# Side-chain swaps in a minibinder for an HTH arsR-type protein

The target is an HTH arsR-type domain-containing protein from the FCB group.

Target sequence: MRSVEEQCRILKAIGHPYRMEIILGLKKDGCSVTAIQKKLGIPQPTISHHLMVLKNLGILRNRRVGKKICYCVEMEEIKEILKLLAGD

Starting binder sequence: MIYKKFFEFAMKLLSRIAKNVLGNPELAAKIDAALAKAKKEEPSPEEMFKILSDFIDKVLEAEREKNS

The predicted pose of the binder on its target:
């Protein structure tokens, strides 16, 4: 069960234009951030920062898939929120 | 479109936390009023996230005051 403080941190992390687009893109496109980075037009260090913020909260997980590092939405609460918002 | 849906979800959650968990109906009313105003004015995603961030901080402050 998540505390008020934990819920607030999660909401604040998702409630960012770049991070919202990252989460939505990963749900739709799977593990790759390349297309999301190009869509947003932001430098690699900037998207890496936002990925790390999301990873450190447990929202995303990375893993090696072949020679690439891929990111996936891991946190179940985020998956549930996205389903409600998208009407899945 | 999704930004607006997330904003509404998050503001409603904060209002419920303020009212039902923190016992702070005055803060809940302020969150509800800000949500109603945003629905009329249709702010940009950046403006919506700023409003949300400000109310998140207010909820965290109210939690600290309740617990001190």
């Amino acid at each position: 069960m998540r505390s008020v403080e934990e819920q607030c941190r999660i909401l604040k992390a998702i409630g960012h234009p770049y991070r919202m687009e990252i989460i939505l893109g990963l749900k739709k496109d799977g593990c790759s951030v390349t297309a999301i980075q190009k869509k947003l037009g932001i430098p690699q260090p900037t998207i890496s920062h936002h990925l790390m913020v999301l990873k450190n909260l447990g929202i995303l997980r990375n893993r090696r898939v072949g020679k690439k590092i891929c990111y996936c939405v891991e946190m179940e609460e985020i998956k549930e929120i996205l389903k409600l918002l998208a009407g899945d | 479109m999704i930004y607006k849906k997330f904003f509404e979800f998050a503001m409603k959650l904060l209002s419920r936390i303020a009212k039902n968990v923190l016992g702070n109906p005055e803060l809940a009313a302020k969150i509800d009023a800000a949500l109603a105003k945003a629905k009329k004015e249709e702010p940009s995603p950046e403006e919506m996230f700023k409003i949300l961030s400000d109310f998140i901080d207010k909820v965290l402050e109210a939690e600290r005051e309740k617990n001190s």

All structures and binding effects here are computed, not measured, and reflect how a structure prediction model judges each interface.

## Helix 3 beside target K12

The first design makes the swap S53A in binder helix 3, where the serine only grazes target K12. Predicted affinity is essentially unchanged. Alanine grazes the same lysine, suggesting that the hydroxyl adds little. The starting binder remains the parent sequence, the best so far, which is replaced only after a predicted gain.

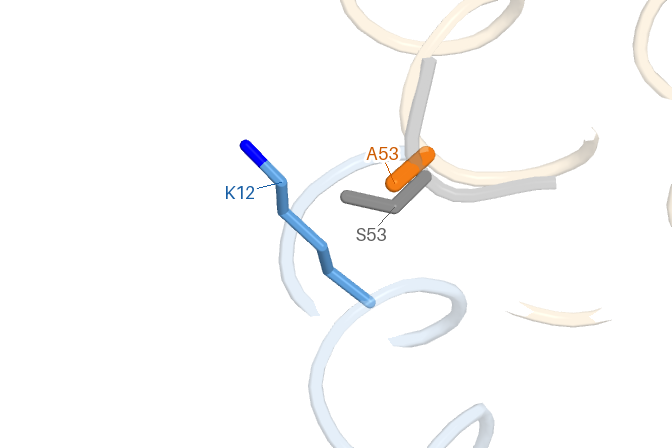
S53A beside target K12, with the old side chain in gray, the new one in orange and target residues in blue. The close-ups each come from a single predicted structure, whose polar contacts are dashed; the text follows the consensus of the predictions, so the two can differ.

I56M replaces an isoleucine that rests against target C8, L11 and K12. The design is a comparable predicted binder, and the swap is not kept. Methionine covers the same residues, which may explain the tolerance. Elsewhere, binder Y3 shifts its hydrogen bond from target E21 to the G15 backbone, and binder A10 and L13 lose contact with target L11.

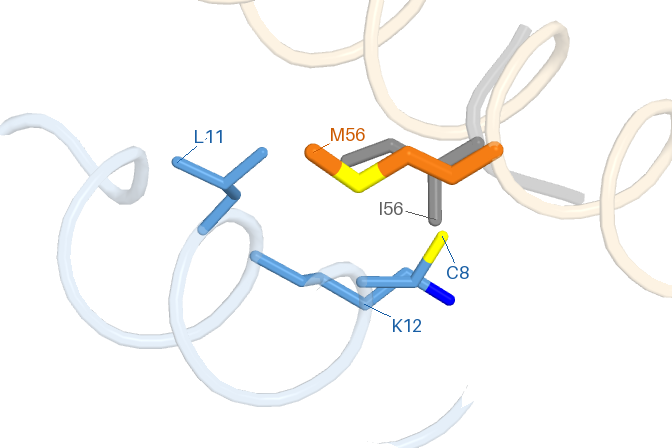
I56M with target C8, L11 and K12.

## The start of helix 1 and the target's C-terminus

I2L alters a helix 1 residue lying against target L24 and L85. The result is a predicted gain, and this design becomes the parent sequence. Leucine has the same partners, but binder Y3 trades its hydrogen bond to target E21 for one to the G15 backbone, binder F49 reaches target K12, and binder K5 loses its hydrogen bond to target L85. Leucine's greater helix propensity and different branching may seat the helix better.

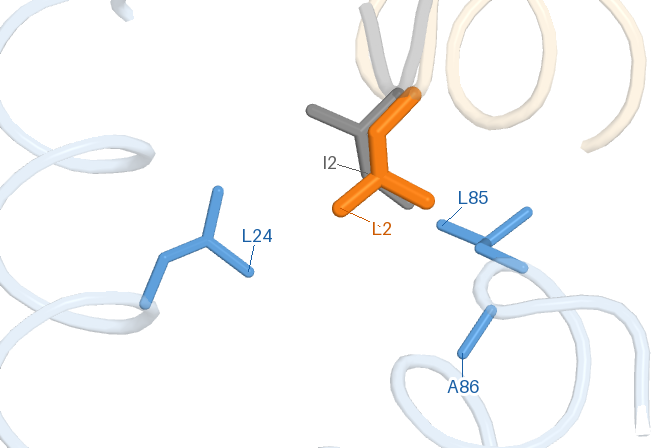
I2L with target L24, L85 and A86.

K5R exchanges a lysine that leans on target L85 for arginine. Predicted affinity holds level, so K5 stays. Arginine keeps that contact, hydrogen-bonds to the backbone of target L84 and L85, and forms a salt bridge with target D88. Such polar links near a chain end may do little more than replace interactions with water.

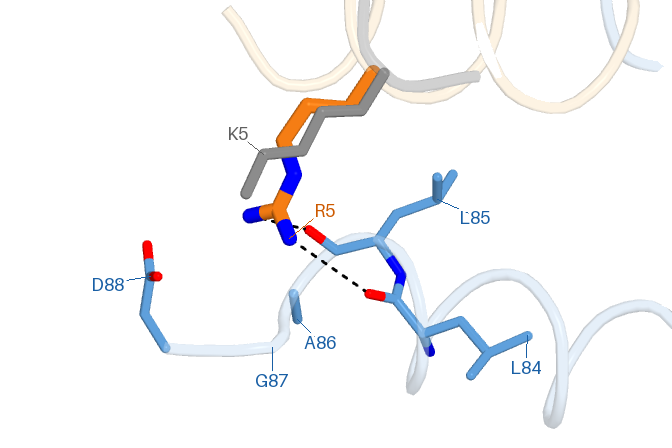
K5R with target L84, L85, A86, G87 and D88.

## The center of the interface around target L11

L13E+L60F changes two binder leucines, L13 against target L11 and L60 against target E5 and C8. This design is a poorer predicted binder. E13 has no stable target partner, F60 retains only E5, and binder A10 separates from L11. A charge beside a hydrophobic patch is a plausible cost, although the two swaps are not tested separately.

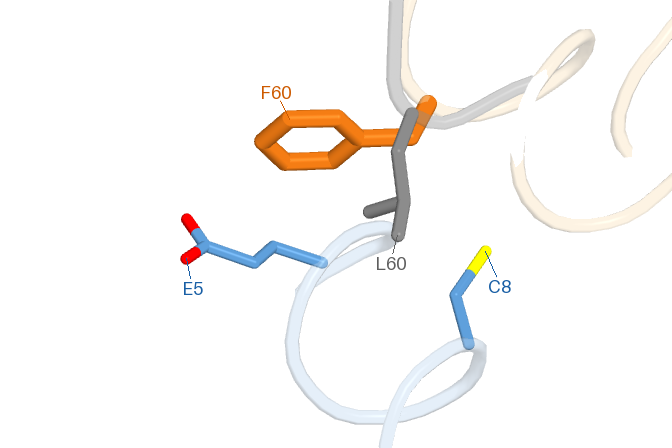
L60F with target E5 and C8.

In F6L+L52H, the outgoing phenylalanine spans target L11, I14, G15, M20 and L85, while binder L52 just brushes L11. Predicted affinity is lower. L6 reaches only I14 and L85, H52 meets G15, and binder Y3 turns from G15 toward target P17 and E21. Losing the ring's broad coverage probably matters, but the histidine may contribute too.

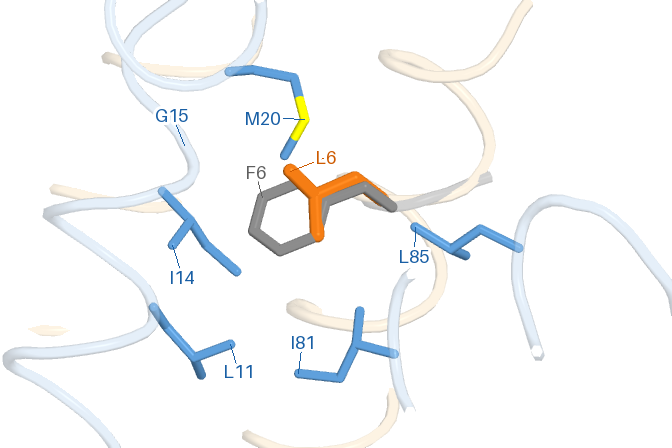
F6L with target L11, I14, G15, M20, I81 and L85.

K5R+L14Y repeats the arginine swap beside target L85 and replaces a leucine that contacts target L11. A large predicted loss follows. R5 again pairs with target D88, while Y14 lies against target C8 and L11 and hydrogen-bonds to the backbone of Q7 and C8. Because K5R alone is neutral, tyrosine is the likely cause, perhaps through bulk that its new bonds cannot offset.

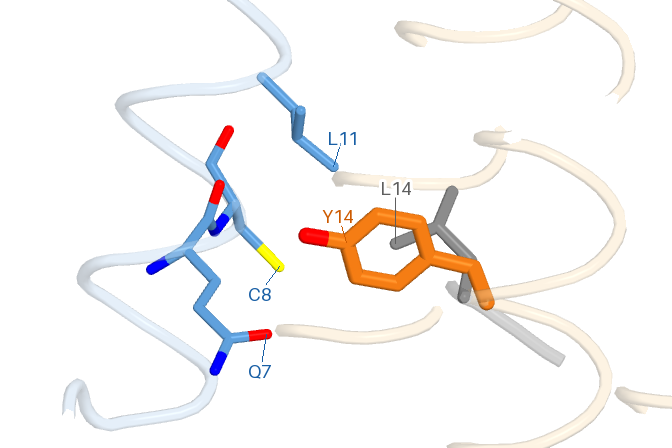
L14Y with target Q7, C8 and L11.

## The flanks at target P17 and the N-terminal helix

F49R replaces a helix 3 ring that lies across target K12, G15, H16 and P17. The design is a poorer predicted binder than the parent sequence. Arginine holds on to P17 alone. This turn in the target seems to suit a flat aromatic face better than a flexible, charged chain.

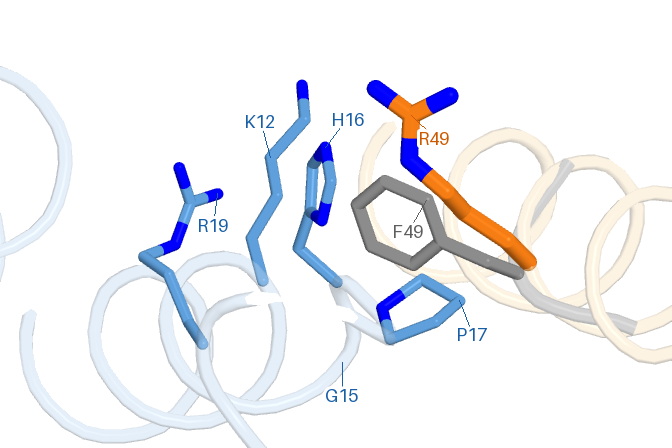
F49R with target K12, G15, H16, P17 and R19.

I17M changes a helix 1 residue that touches target V4. There is no clear predicted gain or loss, and I17 is retained. Methionine touches both V4 and Q7 of the target, and binder V21 also reaches V4. Extra contact at this edge appears to be worth little.

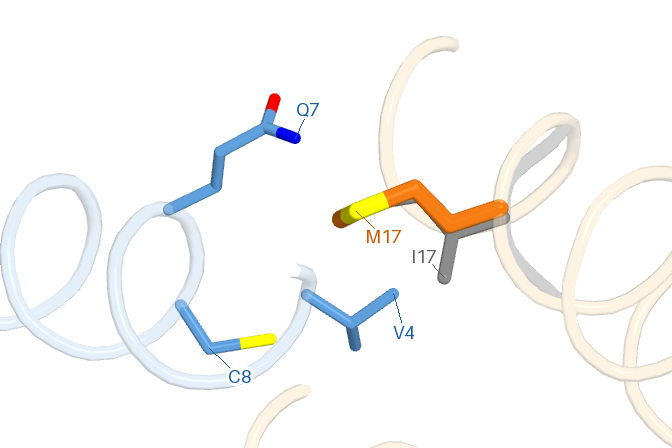
I17M with target V4, Q7 and C8.

L52I+D57E alters a leucine in glancing contact with target L11 and an aspartate that forms a salt bridge with target K12. Predicted affinity stays about the same, and neither swap is kept. I52 makes no lasting target contact, and E57 preserves the bridge, which apparently accepts either length of acidic side chain.

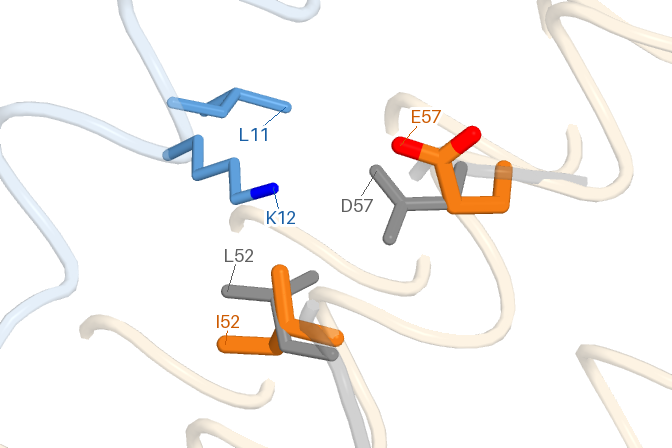
L52I+D57E with target L11 and K12.

Y3L+L60M acts on both flanks. Binder Y3 contacts target G15, P17 and M20 and hydrogen-bonds to the G15 backbone, while binder L60 sits against target E5 and C8. The design is a better predicted binder, and both swaps join I2L in the parent sequence.

L3 keeps P17 and M20 without the hydrogen bond, and M60 keeps E5 and C8. Binder L2 now reaches target A86, and binder F9 reaches target L85. Helix 1 may fit more closely against the target's C-terminal helix, though neither swap can be credited alone.

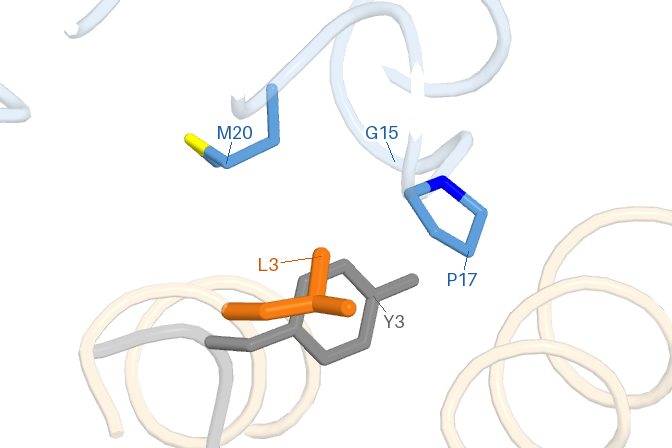
Y3L with target G15, P17 and M20.

## The surface from target L11 to P17 and the C-terminal helix

A10L enlarges a small binder residue facing target L11. Predicted affinity is much lower. Leucine contacts target I14 instead, and binder L2, L3 and F6 lose target A86, P17 and L11, respectively. These scattered changes suggest that the larger side chain lacks room and pushes helix 1 out of position.

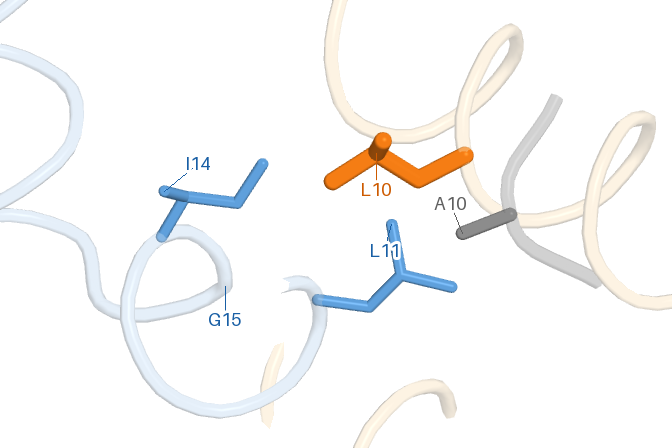
A10L with target L11, I14 and G15.

F49T+E63Y replaces the ring over target K12, G15, H16 and P17, along with a glutamate next to target V4. The outcome is a large predicted loss. T49 makes only a hydrogen bond to the G15 backbone, while Y63 touches target V4 and E5, and binder M60 loses E5. Reduced coverage at position 49 would agree with F49R, but a cost from Y63 cannot be excluded.

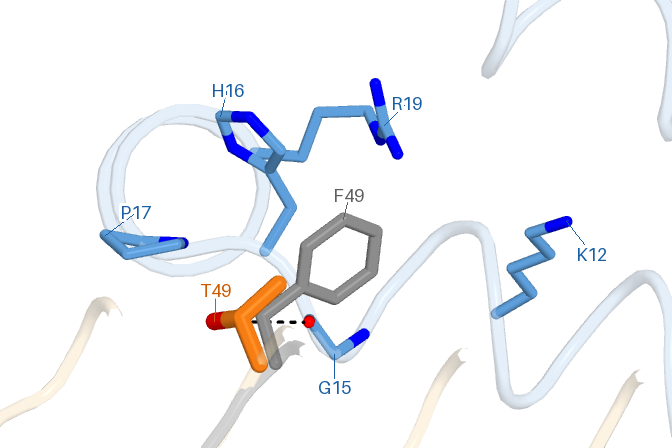
F49T with target K12, G15, H16, P17 and R19.

F9R changes a phenylalanine nestled against target I81 and L85. This is a far poorer predicted binder. Arginine only skims target L85 and D88, forming no salt bridge, and binder L2 loses target A86. The ring's hydrophobic packing is probably an important anchor on this target helix.

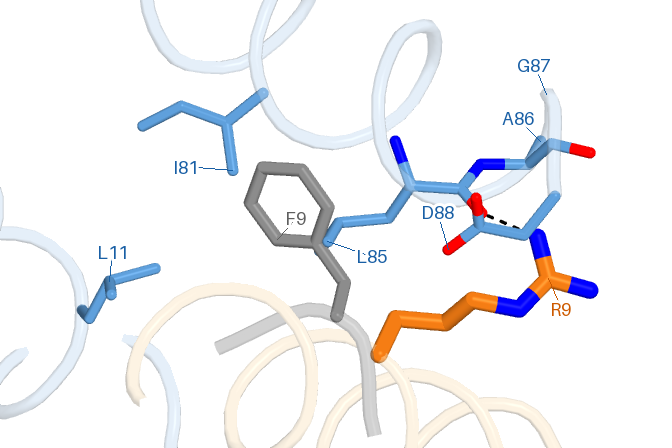
F9R with target residues including L11, I81, L85 and D88.

F49M+L52V again replaces the ring covering target K12, G15, H16 and P17, now together with a leucine that lightly touches target L11 and G15. Predicted affinity falls sharply. M49 contacts only G15, V52 has no consistent target partner, and binder L2, L3 and F9 give up target A86, P17 and L85, respectively. Hydrophobicity alone may be insufficient at position 49, although valine could also weaken helix 3.

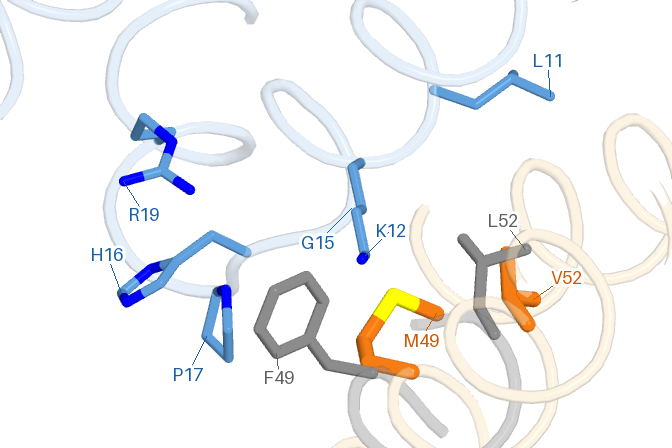
F49M+L52V with target L11, K12, G15, H16, P17 and R19.

L3K+F9N exchanges the leucine on target P17 and M20 and the phenylalanine on target I81 and L85. The pair produces a large predicted loss. K3 retains only P17, and N9 touches L85 and hydrogen-bonds to its backbone but misses I81. Both swaps bring polar groups to nonpolar surfaces, a likely penalty that is consistent with F9R.

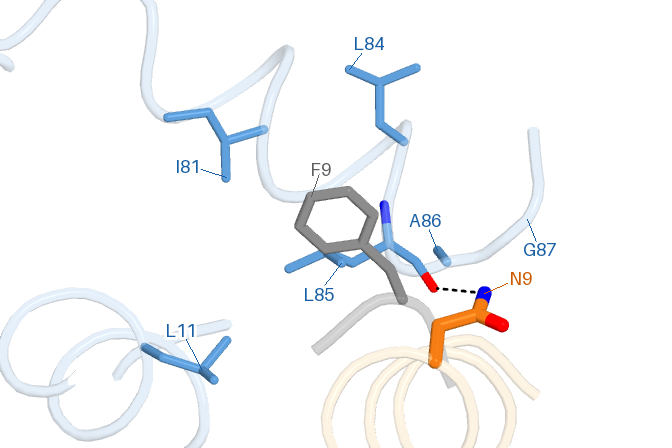
F9N with target residues including L11, I81, L84 and L85.

## The helix face from target Q7 to K12

L13H+I56A replaces a leucine on target L11 and an isoleucine on target C8, L11 and K12. Predicted affinity is higher, and both swaps enter the parent sequence. H13 keeps L11, unlike the earlier glutamate, and adds a hydrogen bond to target Q7. A56 touches only K12, while binder I17 gains Q7 and binder M60 gains target R9. The new bond may help, as may room for helix 3 to settle, but their shares are unresolved.

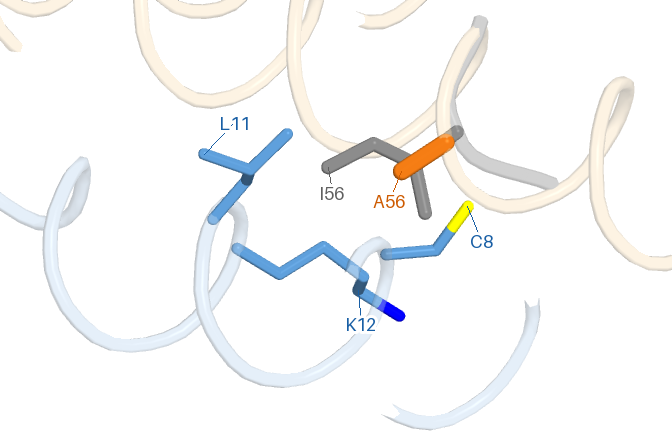
I56A with target C8, L11 and K12.

## The whole interface

The best design carries I2L+Y3L+L13H+I56A+L60M. It is a far better predicted binder than the starting sequence, and its interface is modelled with confidence.

Final binder sequence: MLLKKFFEFAMKHLSRIAKNVLGNPELAAKIDAALAKAKKEEPSPEEMFKILSDFADKVMEAEREKNS

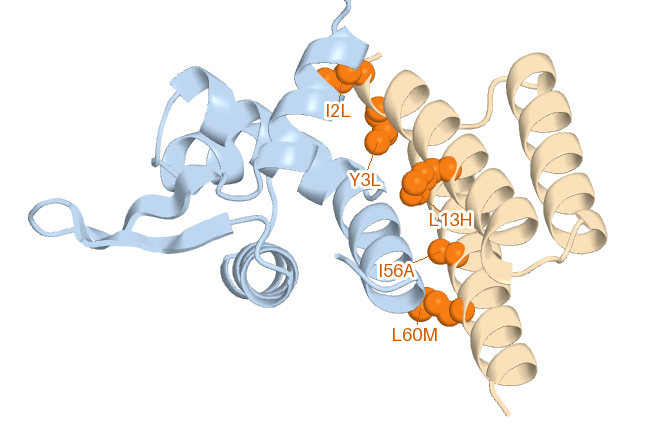
The final complex, with the target in pale blue, the binder in pale orange and side chains that differ from the start as orange spheres.

The predictions favor a largely hydrophobic face on binder helices 1 and 3, carried by aromatic rings: F9 on target I81 and L85, F49 across target G15 to P17, and probably F6 amid target L11, I14 and M20. Around these, they favor leucine at binder positions 2 and 14 and a small residue such as alanine at 10.

L3 with M60, and H13 with A56, are favored as pairs of binder residues. They point to nonpolar side chains at 3 and 60, and to a residue at 13 that can both cover target L11 and hydrogen-bond to target Q7. Position 56 need not be large, at least alongside H13, and either acidic residue at 57 maintains the salt bridge to target K12.

The predictions argue against arginine at binder positions 9 and 49, and against extra bulk at 10 and probably 14. Added contacts at the edges, as at 5 and 17, bring no clear predicted gain, and designs that trade a phenylalanine's packing for a backbone hydrogen bond are much poorer predicted binders.